# Sixteen edits to a nanobody against a RelE/ParE family toxin

The target is a type II toxin-antitoxin system RelE/ParE family toxin from Gammaproteobacteria, and the binder is a nanobody, numbered sequentially along its chain.

Target sequence: MNIYKNKVFDKWATKEGIDNEILLKAIKEIESGLFDANLGGNIVKKRVAVGGRGKSGGVRTLLAYQFGNKAFFVYGFAKNVRANIKEDELKALKLYANTLLGYSDKELTKAVQAGVLFEIKNNG

Starting binder sequence: QVQLVESGGSLVQPGGSLRLSCAASGRTSSIAPMGWFRQAPGKEREFVAAIDWINGRTNYADSAKGRFTLSRDNTKNTVYLQMNSLKPDDTAVYYCAAIVLKYDKSAGGVYIYWGQGTQVTVSS

The structures here are computed models, and every outcome is a predicted change in binding, not one measured at the bench.

## 1. Asn55 to Phe

Asn55 sits in the binder's CDR2 loop, where it rested against the target's Glu107 and hydrogen-bonded to it. This mutant swapped that small polar side chain for a large aromatic one.

Honestly, the Asn55 to Phe mutant looks like an improvement, as far as the prediction goes, and it became the running best. Phe55 lost the hydrogen bond but spread over the target's Tyr103, Glu107, Lys110 and Ala111, and the binder's Arg57 picked up contact with Tyr103. The broader contact probably outweighed the lost hydrogen bond in this version of the binder.

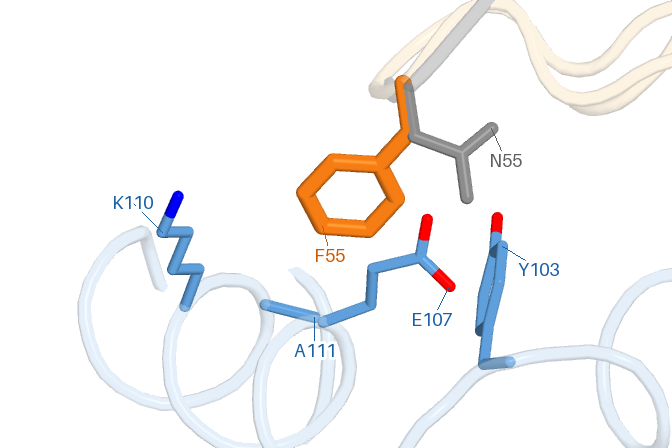
Binder substitution Asn55 to Phe (old side chain gray, new one orange) beside target residues Tyr103, Glu107, Lys110 and Ala111 in blue. Throughout, dashed lines are the polar contacts of just the one model drawn; a bond that most other predictions lack is treated as absent in the text.

## 2. Ala107 to Val and Tyr111 to Ser

Both residues are in CDR3. Ala107 lay against the target's Phe77, while Tyr111 made only slight contact with Glu89 and Ala92.

The modelled result for Ala107 to Val with Tyr111 to Ser was an improvement on the running best, so both substitutions were carried forward. Val107 reached Tyr75 and Arg82 as well as Phe77. Ser111 grazed the same two residues as the tyrosine had. The extra greasy surface at 107 is a plausible source of the gain, though the two changes were never separated.

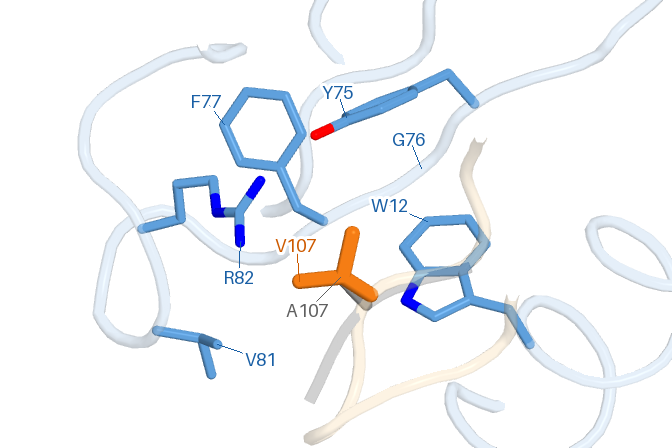
Binder substitution Ala107 to Val, with target residues Trp12, Tyr75, Gly76, Phe77, Val81 and Arg82.

## 3. Phe55 to His, Lys105 to Tyr and Ser106 to Asp

Phe55 covered the target's Tyr103, Glu107, Lys110 and Ala111. In CDR3, Lys105 only brushed Val81, while Ser106 touched Val81 and hydrogen-bonded to Trp12 through its backbone.

Relative to the running best, this trio was predicted to disfavor complex formation with the target, and it was dropped. His55 lost Ala111 but gained a side-chain hydrogen bond to the backbone of Glu107. Tyr105 moved onto Lys15, and Asp106 kept both of serine's contacts. Little was lost on paper, so the contacts don't explain the result.

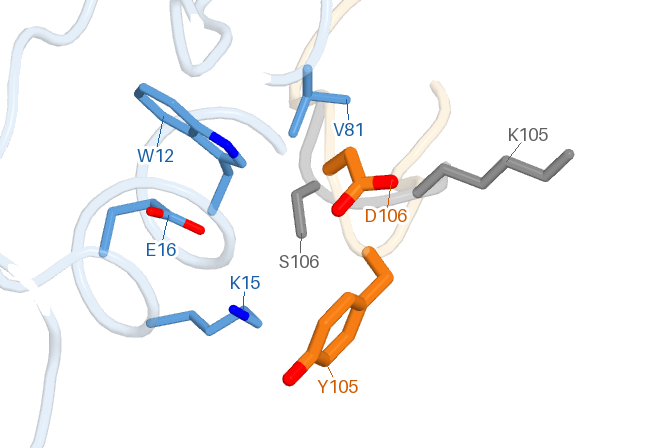
Binder substitutions Ser106 to Asp and Lys105 to Tyr, with target residues Trp12, Lys15, Glu16 and Val81.

## 4. Pro33 to Leu, Tyr103 to Ile and Gly108 to Ala

Pro33, in CDR1, sat on the target's Tyr96. The binder's own Tyr103, in CDR3, leaned on Lys11, Trp12 and Lys15, and Gly108 shared a backbone-to-backbone hydrogen bond with Gly76.

Honestly, this triple mutant looks like an improvement by prediction, and all three substitutions joined the running best. Leu33 added Thr99 to its contact with Tyr96. Ile103 exchanged Lys15 for Val8 while holding Lys11 and Trp12. Ala108 kept the backbone bond and gained Trp12, though Ser106 let go of Val81. More nonpolar contact around Trp12 and Tyr96 may be the reason, but the credit can't be divided.

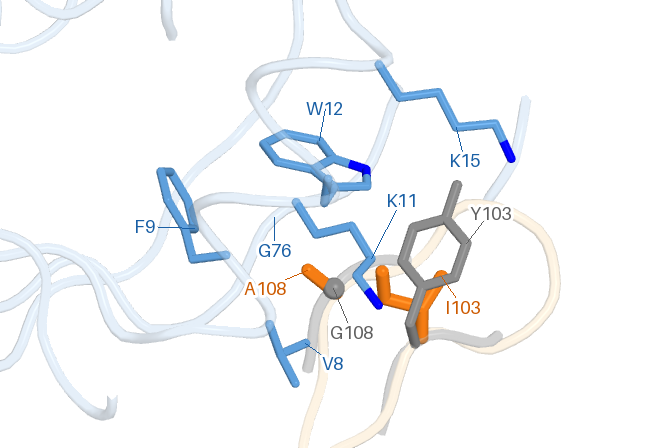
Binder substitutions Gly108 to Ala and Tyr103 to Ile, with target residues Val8, Phe9, Lys11, Trp12, Lys15 and Gly76.

## 5. Ile54 to Tyr, Phe55 to Asp and Lys102 to Val

Ile54, in CDR2, touched the target's Val116. Its neighbor Phe55 covered Tyr103, Glu107, Lys110 and Ala111, and Lys102, in CDR3, just grazed Val8.

The computed verdict on this mutant was a large regression from the running best, which stayed as it was. Tyr54 did well on paper, touching Ala111, Ala114 and Val116 and hydrogen-bonding to the backbone of Lys110. Asp55, however, lost all of phenylalanine's contacts and sat close to Glu107. Repulsion between those two negative charges is a likely contributor. Val102 still only grazed Val8.

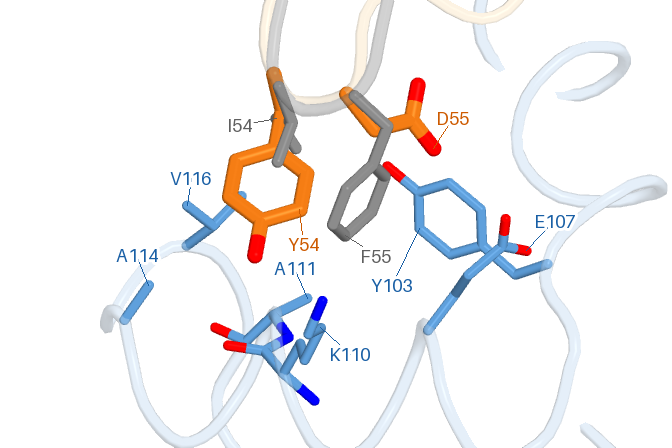
Binder substitutions Ile54 to Tyr and Phe55 to Asp, with target residues Tyr103, Glu107, Lys110, Ala111, Ala114 and Val116.

## 6. Leu33 to Glu, Val107 to Pro and Ala108 to Gly

Leu33 lay on the target's Tyr96 and Thr99. Val107 held Tyr75, Phe77 and Arg82, while Ala108 touched Trp12 and shared the backbone hydrogen bond with Gly76.

Relative to the running best, these substitutions were predicted to disfavor complex formation strongly, and none was kept. Glu33 hydrogen-bonded to Thr99 but left Tyr96. Pro107 shifted to Trp12, abandoning all three of valine's partners, and Gly108 lost its hydrogen bond. Ile103, Ser106 and Ile112 each lost a contact too. With so much of CDR3 disturbed, the broad loss of contact probably matters more than any one change.

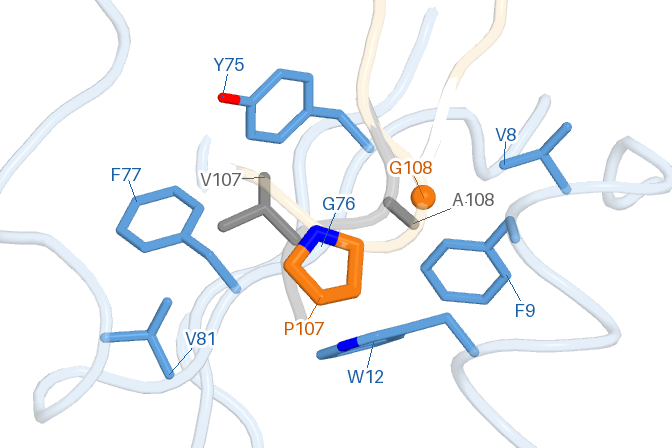
Binder substitutions Val107 to Pro and Ala108 to Gly, with target residues Val8, Phe9, Trp12, Tyr75, Gly76, Phe77 and Val81.

## 7. Ile54 to Leu, Ser106 to Gly, Val110 to Pro and Ser111 to Arg

Ile54 touched the target's Val116, and Ser106 offered a backbone hydrogen bond to Trp12. Val110 rested on Glu89, Ala92 and Leu93, and Ser111 barely met Ala92.

Honestly, this quadruple mutant looks like an improvement in the predictions, and all four substitutions went forward. Leu54 added Ala111, and Gly106 kept the backbone bond. Pro110 traded Glu89 for Tyr96, while Arg111 formed a salt bridge with Glu89. The framework residue Trp114 also gained Lys91. Pairing a positive side chain with Glu89 is an appealing explanation, but the four changes arrived together.

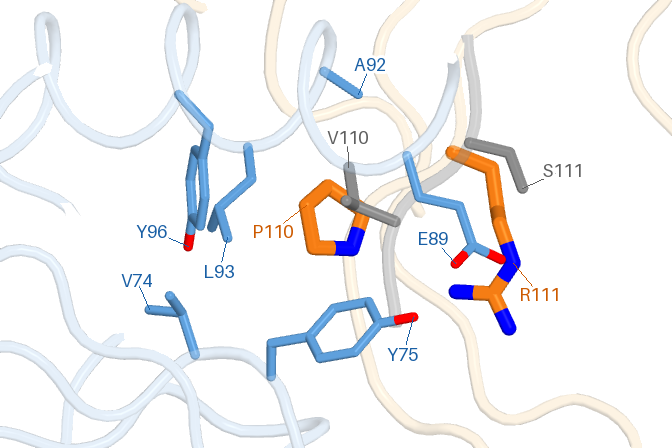
Binder substitutions Val110 to Pro and Ser111 to Arg, with target residues Val74, Tyr75, Glu89, Ala92, Leu93 and Tyr96.

## 8. Val107 to Tyr

Val107 was in contact with the target's Tyr75, Phe77 and Arg82. This mutant put a much larger, partly polar side chain in its place and changed nothing else.

The predicted outcome for Val107 to Tyr was a regression from the running best, so valine stayed. Tyr107 kept Tyr75 and Arg82 and reached Glu89, but lost Phe77. Gly106 gained a backbone-to-backbone hydrogen bond with Ala78, while Arg111 lost some of its contact with Glu89. The larger ring may simply fit less well here than compact valine.

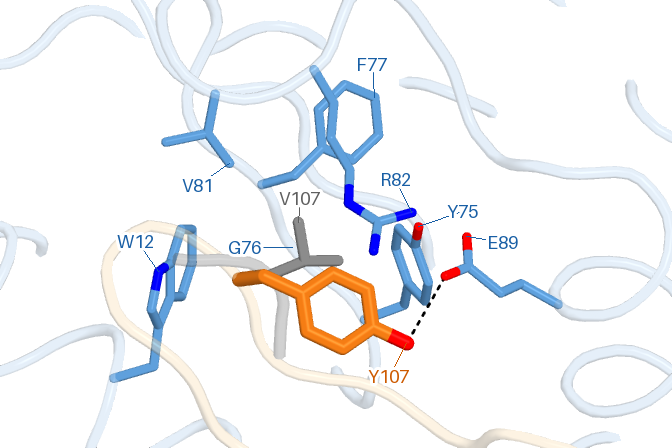
Binder substitution Val107 to Tyr, with target residues Trp12, Tyr75, Gly76, Phe77, Val81, Arg82 and Glu89.

## 9. Ile99 to Leu, Leu101 to Arg and Gly106 to Phe

All three are in CDR3. Ile99 lay on the target's Ala92 and Leu95, Leu101 on Val8 and Tyr96, and Gly106 gave its backbone hydrogen bond to Trp12.

Relative to the running best, this mutant was predicted to disfavor complex formation by a wide margin, and it was set aside. Leu99 swapped Leu95 for Tyr96. Arg101 kept only fleeting contact, and Phe106 lost the bond to Trp12. Farther off, Asp52 lost its hydrogen bond to the target's Tyr103, and Ile103 lost Val8 and Lys11. A charged arginine in leucine's nonpolar setting is one probable cost.

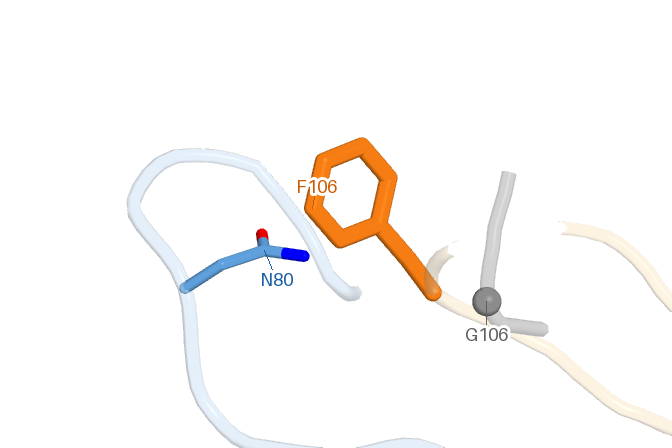
Binder substitution Gly106 to Phe, with target residue Asn80.

## 10. Leu33 to Asp, Phe55 to Asn, Gly106 to Tyr and Pro110 to Ile

Leu33 touched the target's Tyr96 and Thr99, and Phe55 covered Tyr103, Glu107, Lys110 and Ala111. Gly106 hydrogen-bonded to Trp12 through its backbone, and Pro110 rested on Ala92, Leu93 and Tyr96.

Honestly, this mutant looks like a big step backward by prediction, and the running best was unchanged. Asp33 hydrogen-bonded to Thr99 but lost Tyr96. Asn55 held Tyr103, with a hydrogen bond, and Glu107. Tyr106 kept its backbone bond and added Val81, and Ile110 touched more residues than proline had. The acid at 33, replacing a greasy contact with Tyr96, is a reasonable suspect, but it wasn't tested alone.

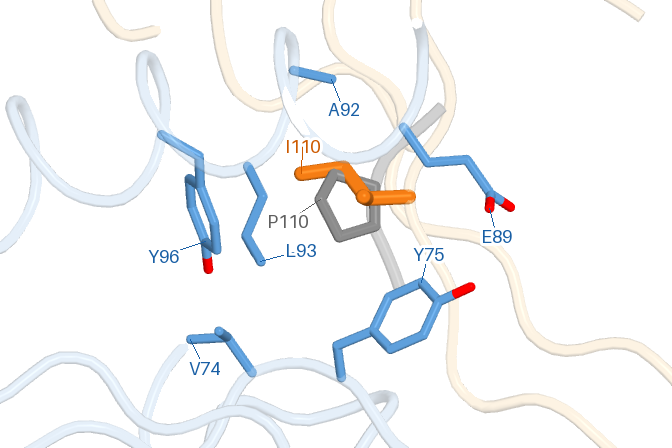
Binder substitution Pro110 to Ile, with target residues Val74, Tyr75, Glu89, Ala92, Leu93 and Tyr96.

## 11. Phe55 to Asn

Here the starting asparagine returned to position 55 by itself, replacing the phenylalanine that covered the target's Tyr103, Glu107, Lys110 and Ala111.

The model scored Phe55 to Asn as essentially no change from the running best, which kept its phenylalanine. Asn55 made only light contact with Tyr103, Glu107 and Lys110, while Leu33 gained Leu95. That new contact may have offset part of the loss. Whatever the cause, phenylalanine's predicted advantage in the first mutant seems to depend on the surrounding sequence.

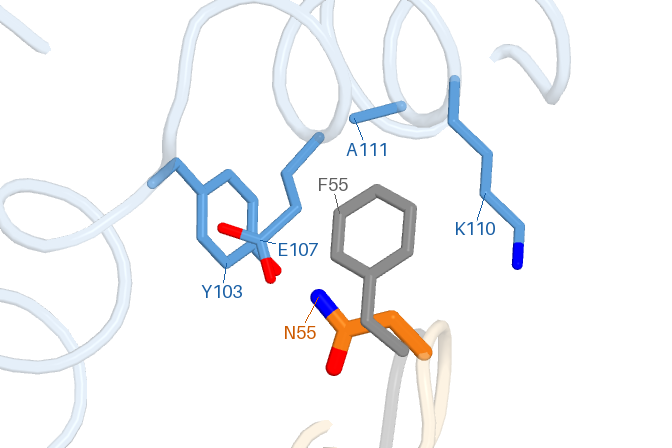
Binder substitution Phe55 to Asn, with target residues Tyr103, Glu107, Lys110 and Ala111.

## 12. Ala50 to Gly and Leu101 to Val

Ala50, in CDR2, sat against the target's Leu95. Leu101, in CDR3, touched Val8 and Tyr96.

Relative to the running best, this pair was predicted to leave complex formation about unaffected, and it was not adopted. Gly50 had no lasting contact with the target, but Val101 kept both of leucine's partners. Valine is smaller yet still nonpolar, which probably suits this spot well enough.

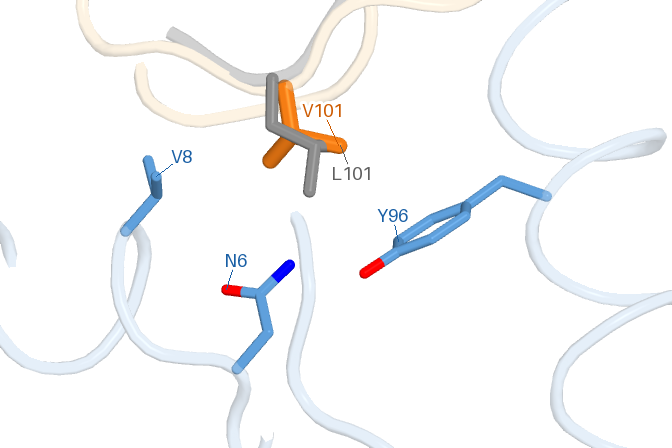
Binder substitution Leu101 to Val, with target residues Asn6, Val8 and Tyr96.

## 13. Ala32 to Gly, Leu33 to Met, Ile99 to Met and Pro110 to Ala

Ala32 and Leu33, in CDR1, both touched the target's Tyr96, with Leu33 also on Thr99. Ile99 met Ala92 and Leu95, and Pro110 met Ala92, Leu93 and Tyr96.

Honestly, this mutant looks like a large step backward in the predictions, and nothing was carried over. Gly32 lost its contact, and Ala110 kept only faint ones. Met33 exchanged Thr99 for Leu95, and Met99 exchanged Leu95 for Tyr96. Ala108 gained Val8, but Phe37, Ile103 and Arg111 each lost a contact. Trimming side chains at 32 and 110 may have cost useful nonpolar surface, though four changes blur the picture.

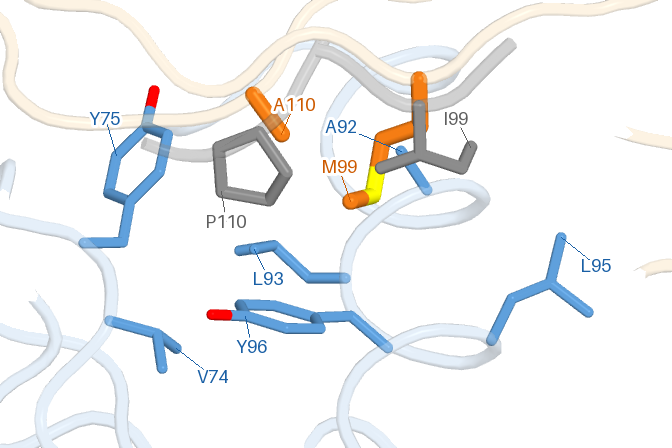
Binder substitutions Pro110 to Ala and Ile99 to Met, with target residues Val74, Tyr75, Ala92, Leu93, Leu95 and Tyr96.

## 14. Ala108 to Trp and Gly109 to Leu

Ala108 touched the target's Trp12 and shared a backbone hydrogen bond with Gly76. Next to it in CDR3, Gly109 skimmed Val8, Val74 and Tyr75.

The computed result for this pair was a large regression from the running best, and both residues stayed as they were. Trp108 found Val8 and Tyr75 but lost Trp12 and the bond to Gly76. Leu109 still made only slight contact. Ile103 and Gly106 also lost their links to Trp12, and Arg111 lost some contact with Glu89. The added bulk probably forced this tightly placed stretch to shift.

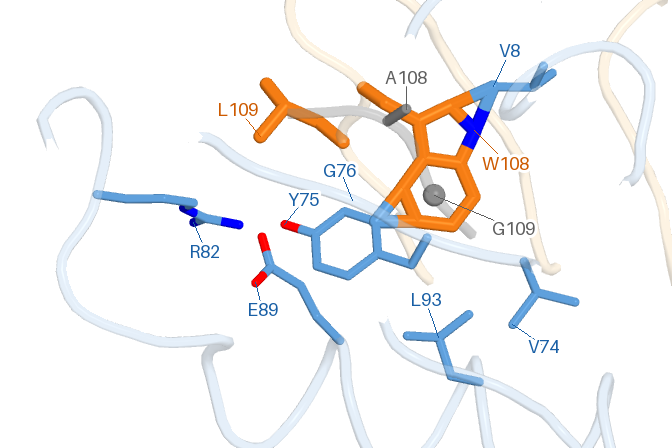
Binder substitutions Ala108 to Trp and Gly109 to Leu, with target residues Val8, Val74, Tyr75, Gly76, Arg82, Glu89 and Leu93.

## 15. Leu54 to Met, Ile99 to Phe and Leu101 to Val

Leu54 lay on the target's Ala111 and Val116, Ile99 on Ala92 and Leu95, and Leu101 on Val8 and Tyr96.

Relative to the running best, this mutant was predicted to disfavor complex formation strongly, and it was dropped. Yet all three new side chains kept their predecessors' partners. The visible losses were elsewhere: Phe55 from Ala111, Ile112 from Asp88 and Trp114 from Lys91. Those don't account for so large a drop. Leu101 to Val had been part of a neutral pair, so suspicion leans toward the other two.

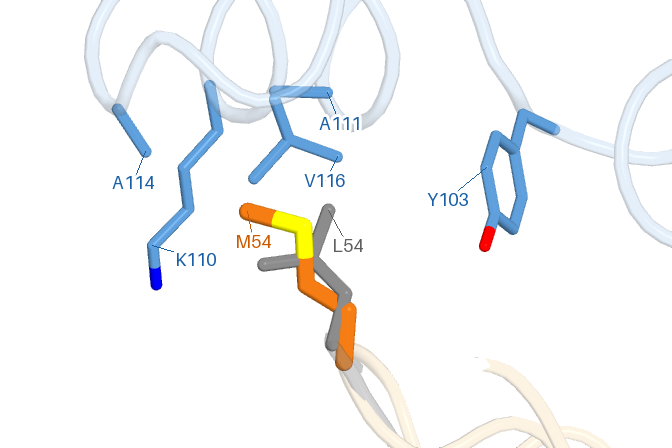
Binder substitution Leu54 to Met, with target residues Tyr103, Lys110, Ala111, Ala114 and Val116.

## 16. Leu54 to Ala, Arg57 to Thr, Asn59 to Phe and Ala108 to Met

Leu54 touched the target's Ala111 and Val116. Arg57 made a salt bridge with Glu107, a hydrogen bond to the backbone of Gly102 and contact with Tyr103. Asn59 grazed Asn98 and Thr99, and Ala108 held Trp12 and Gly76.

Honestly, this mutant looks like a step backward, again by prediction, and the running best stood. Ala54 and Thr57 kept only traces of contact. Phe59 settled on Thr99, and Met108 kept the bond to Gly76 while reaching Val8, Phe9, Val74 and Tyr75. Losing arginine's charge pairing with Glu107 is a likely cost that the new contacts did not repay.

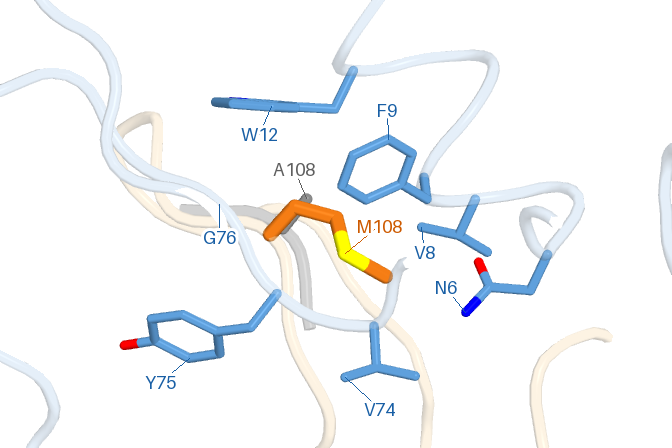
Binder substitution Ala108 to Met, with target residues Asn6, Val8, Phe9, Trp12, Val74, Tyr75 and Gly76.

## The final design

The overall best is the mutant from trial 7, predicted to bind far better than the starting design. It carries Pro33 to Leu, Ile54 to Leu, Asn55 to Phe, Tyr103 to Ile, Ser106 to Gly, Ala107 to Val, Gly108 to Ala, Val110 to Pro and Tyr111 to Arg.

Final binder sequence: QVQLVESGGSLVQPGGSLRLSCAASGRTSSIALMGWFRQAPGKEREFVAAIDWLFGRTNYADSAKGRFTLSRDNTKNTVYLQMNSLKPDDTAVYYCAAIVLKIDKGVAGPRIYWGQGTQVTVSS

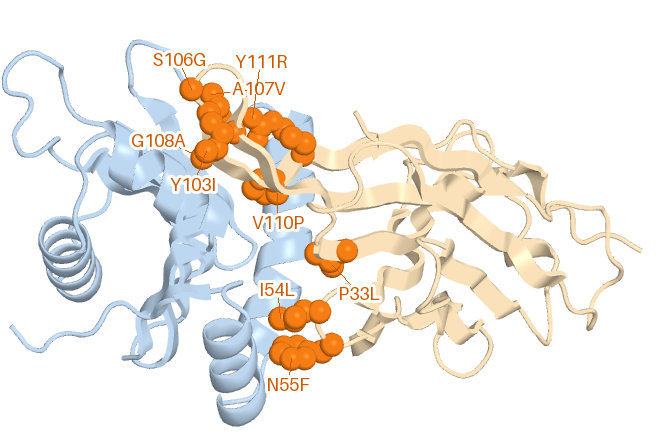
The whole final complex, with the target in pale blue, the binder in pale orange and the side chains that differ from the start as orange spheres.

## What this target wants from a binder

The predictions favor a nonpolar center ringed by a few well-placed charges. Binder positions 33, 99, 101 and 103 face the target's Val8, Trp12, Ala92, Leu95 and Tyr96, and the best design fills them with leucine and isoleucine. Valine seems tolerable at 101. Acids at 33 and arginine at 101 appeared only in mutants that fared much worse, always alongside other changes.

Position 107 gives the clearest lesson: valine was predicted to beat tyrosine in a direct swap. Next door, alanine at 108 touches Trp12 and keeps the backbone bond to Gly76; glycine, tryptophan and methionine there all came in losing combinations. Small residues at 106 keep a backbone bond to Trp12, and proline at 110 sits well against Ala92, Leu93 and Tyr96.

For charge, arginine at 57 pairs with Glu107, and arginine at 111 pairs with Glu89. Both are worth keeping, though neither was tested alone. Near Glu107, an acid at 55 is best avoided, while phenylalanine and asparagine came out about equal in the later design. Leucine at 54 suits Ala111 and Val116, with the caveat that its replacements were only tried in company.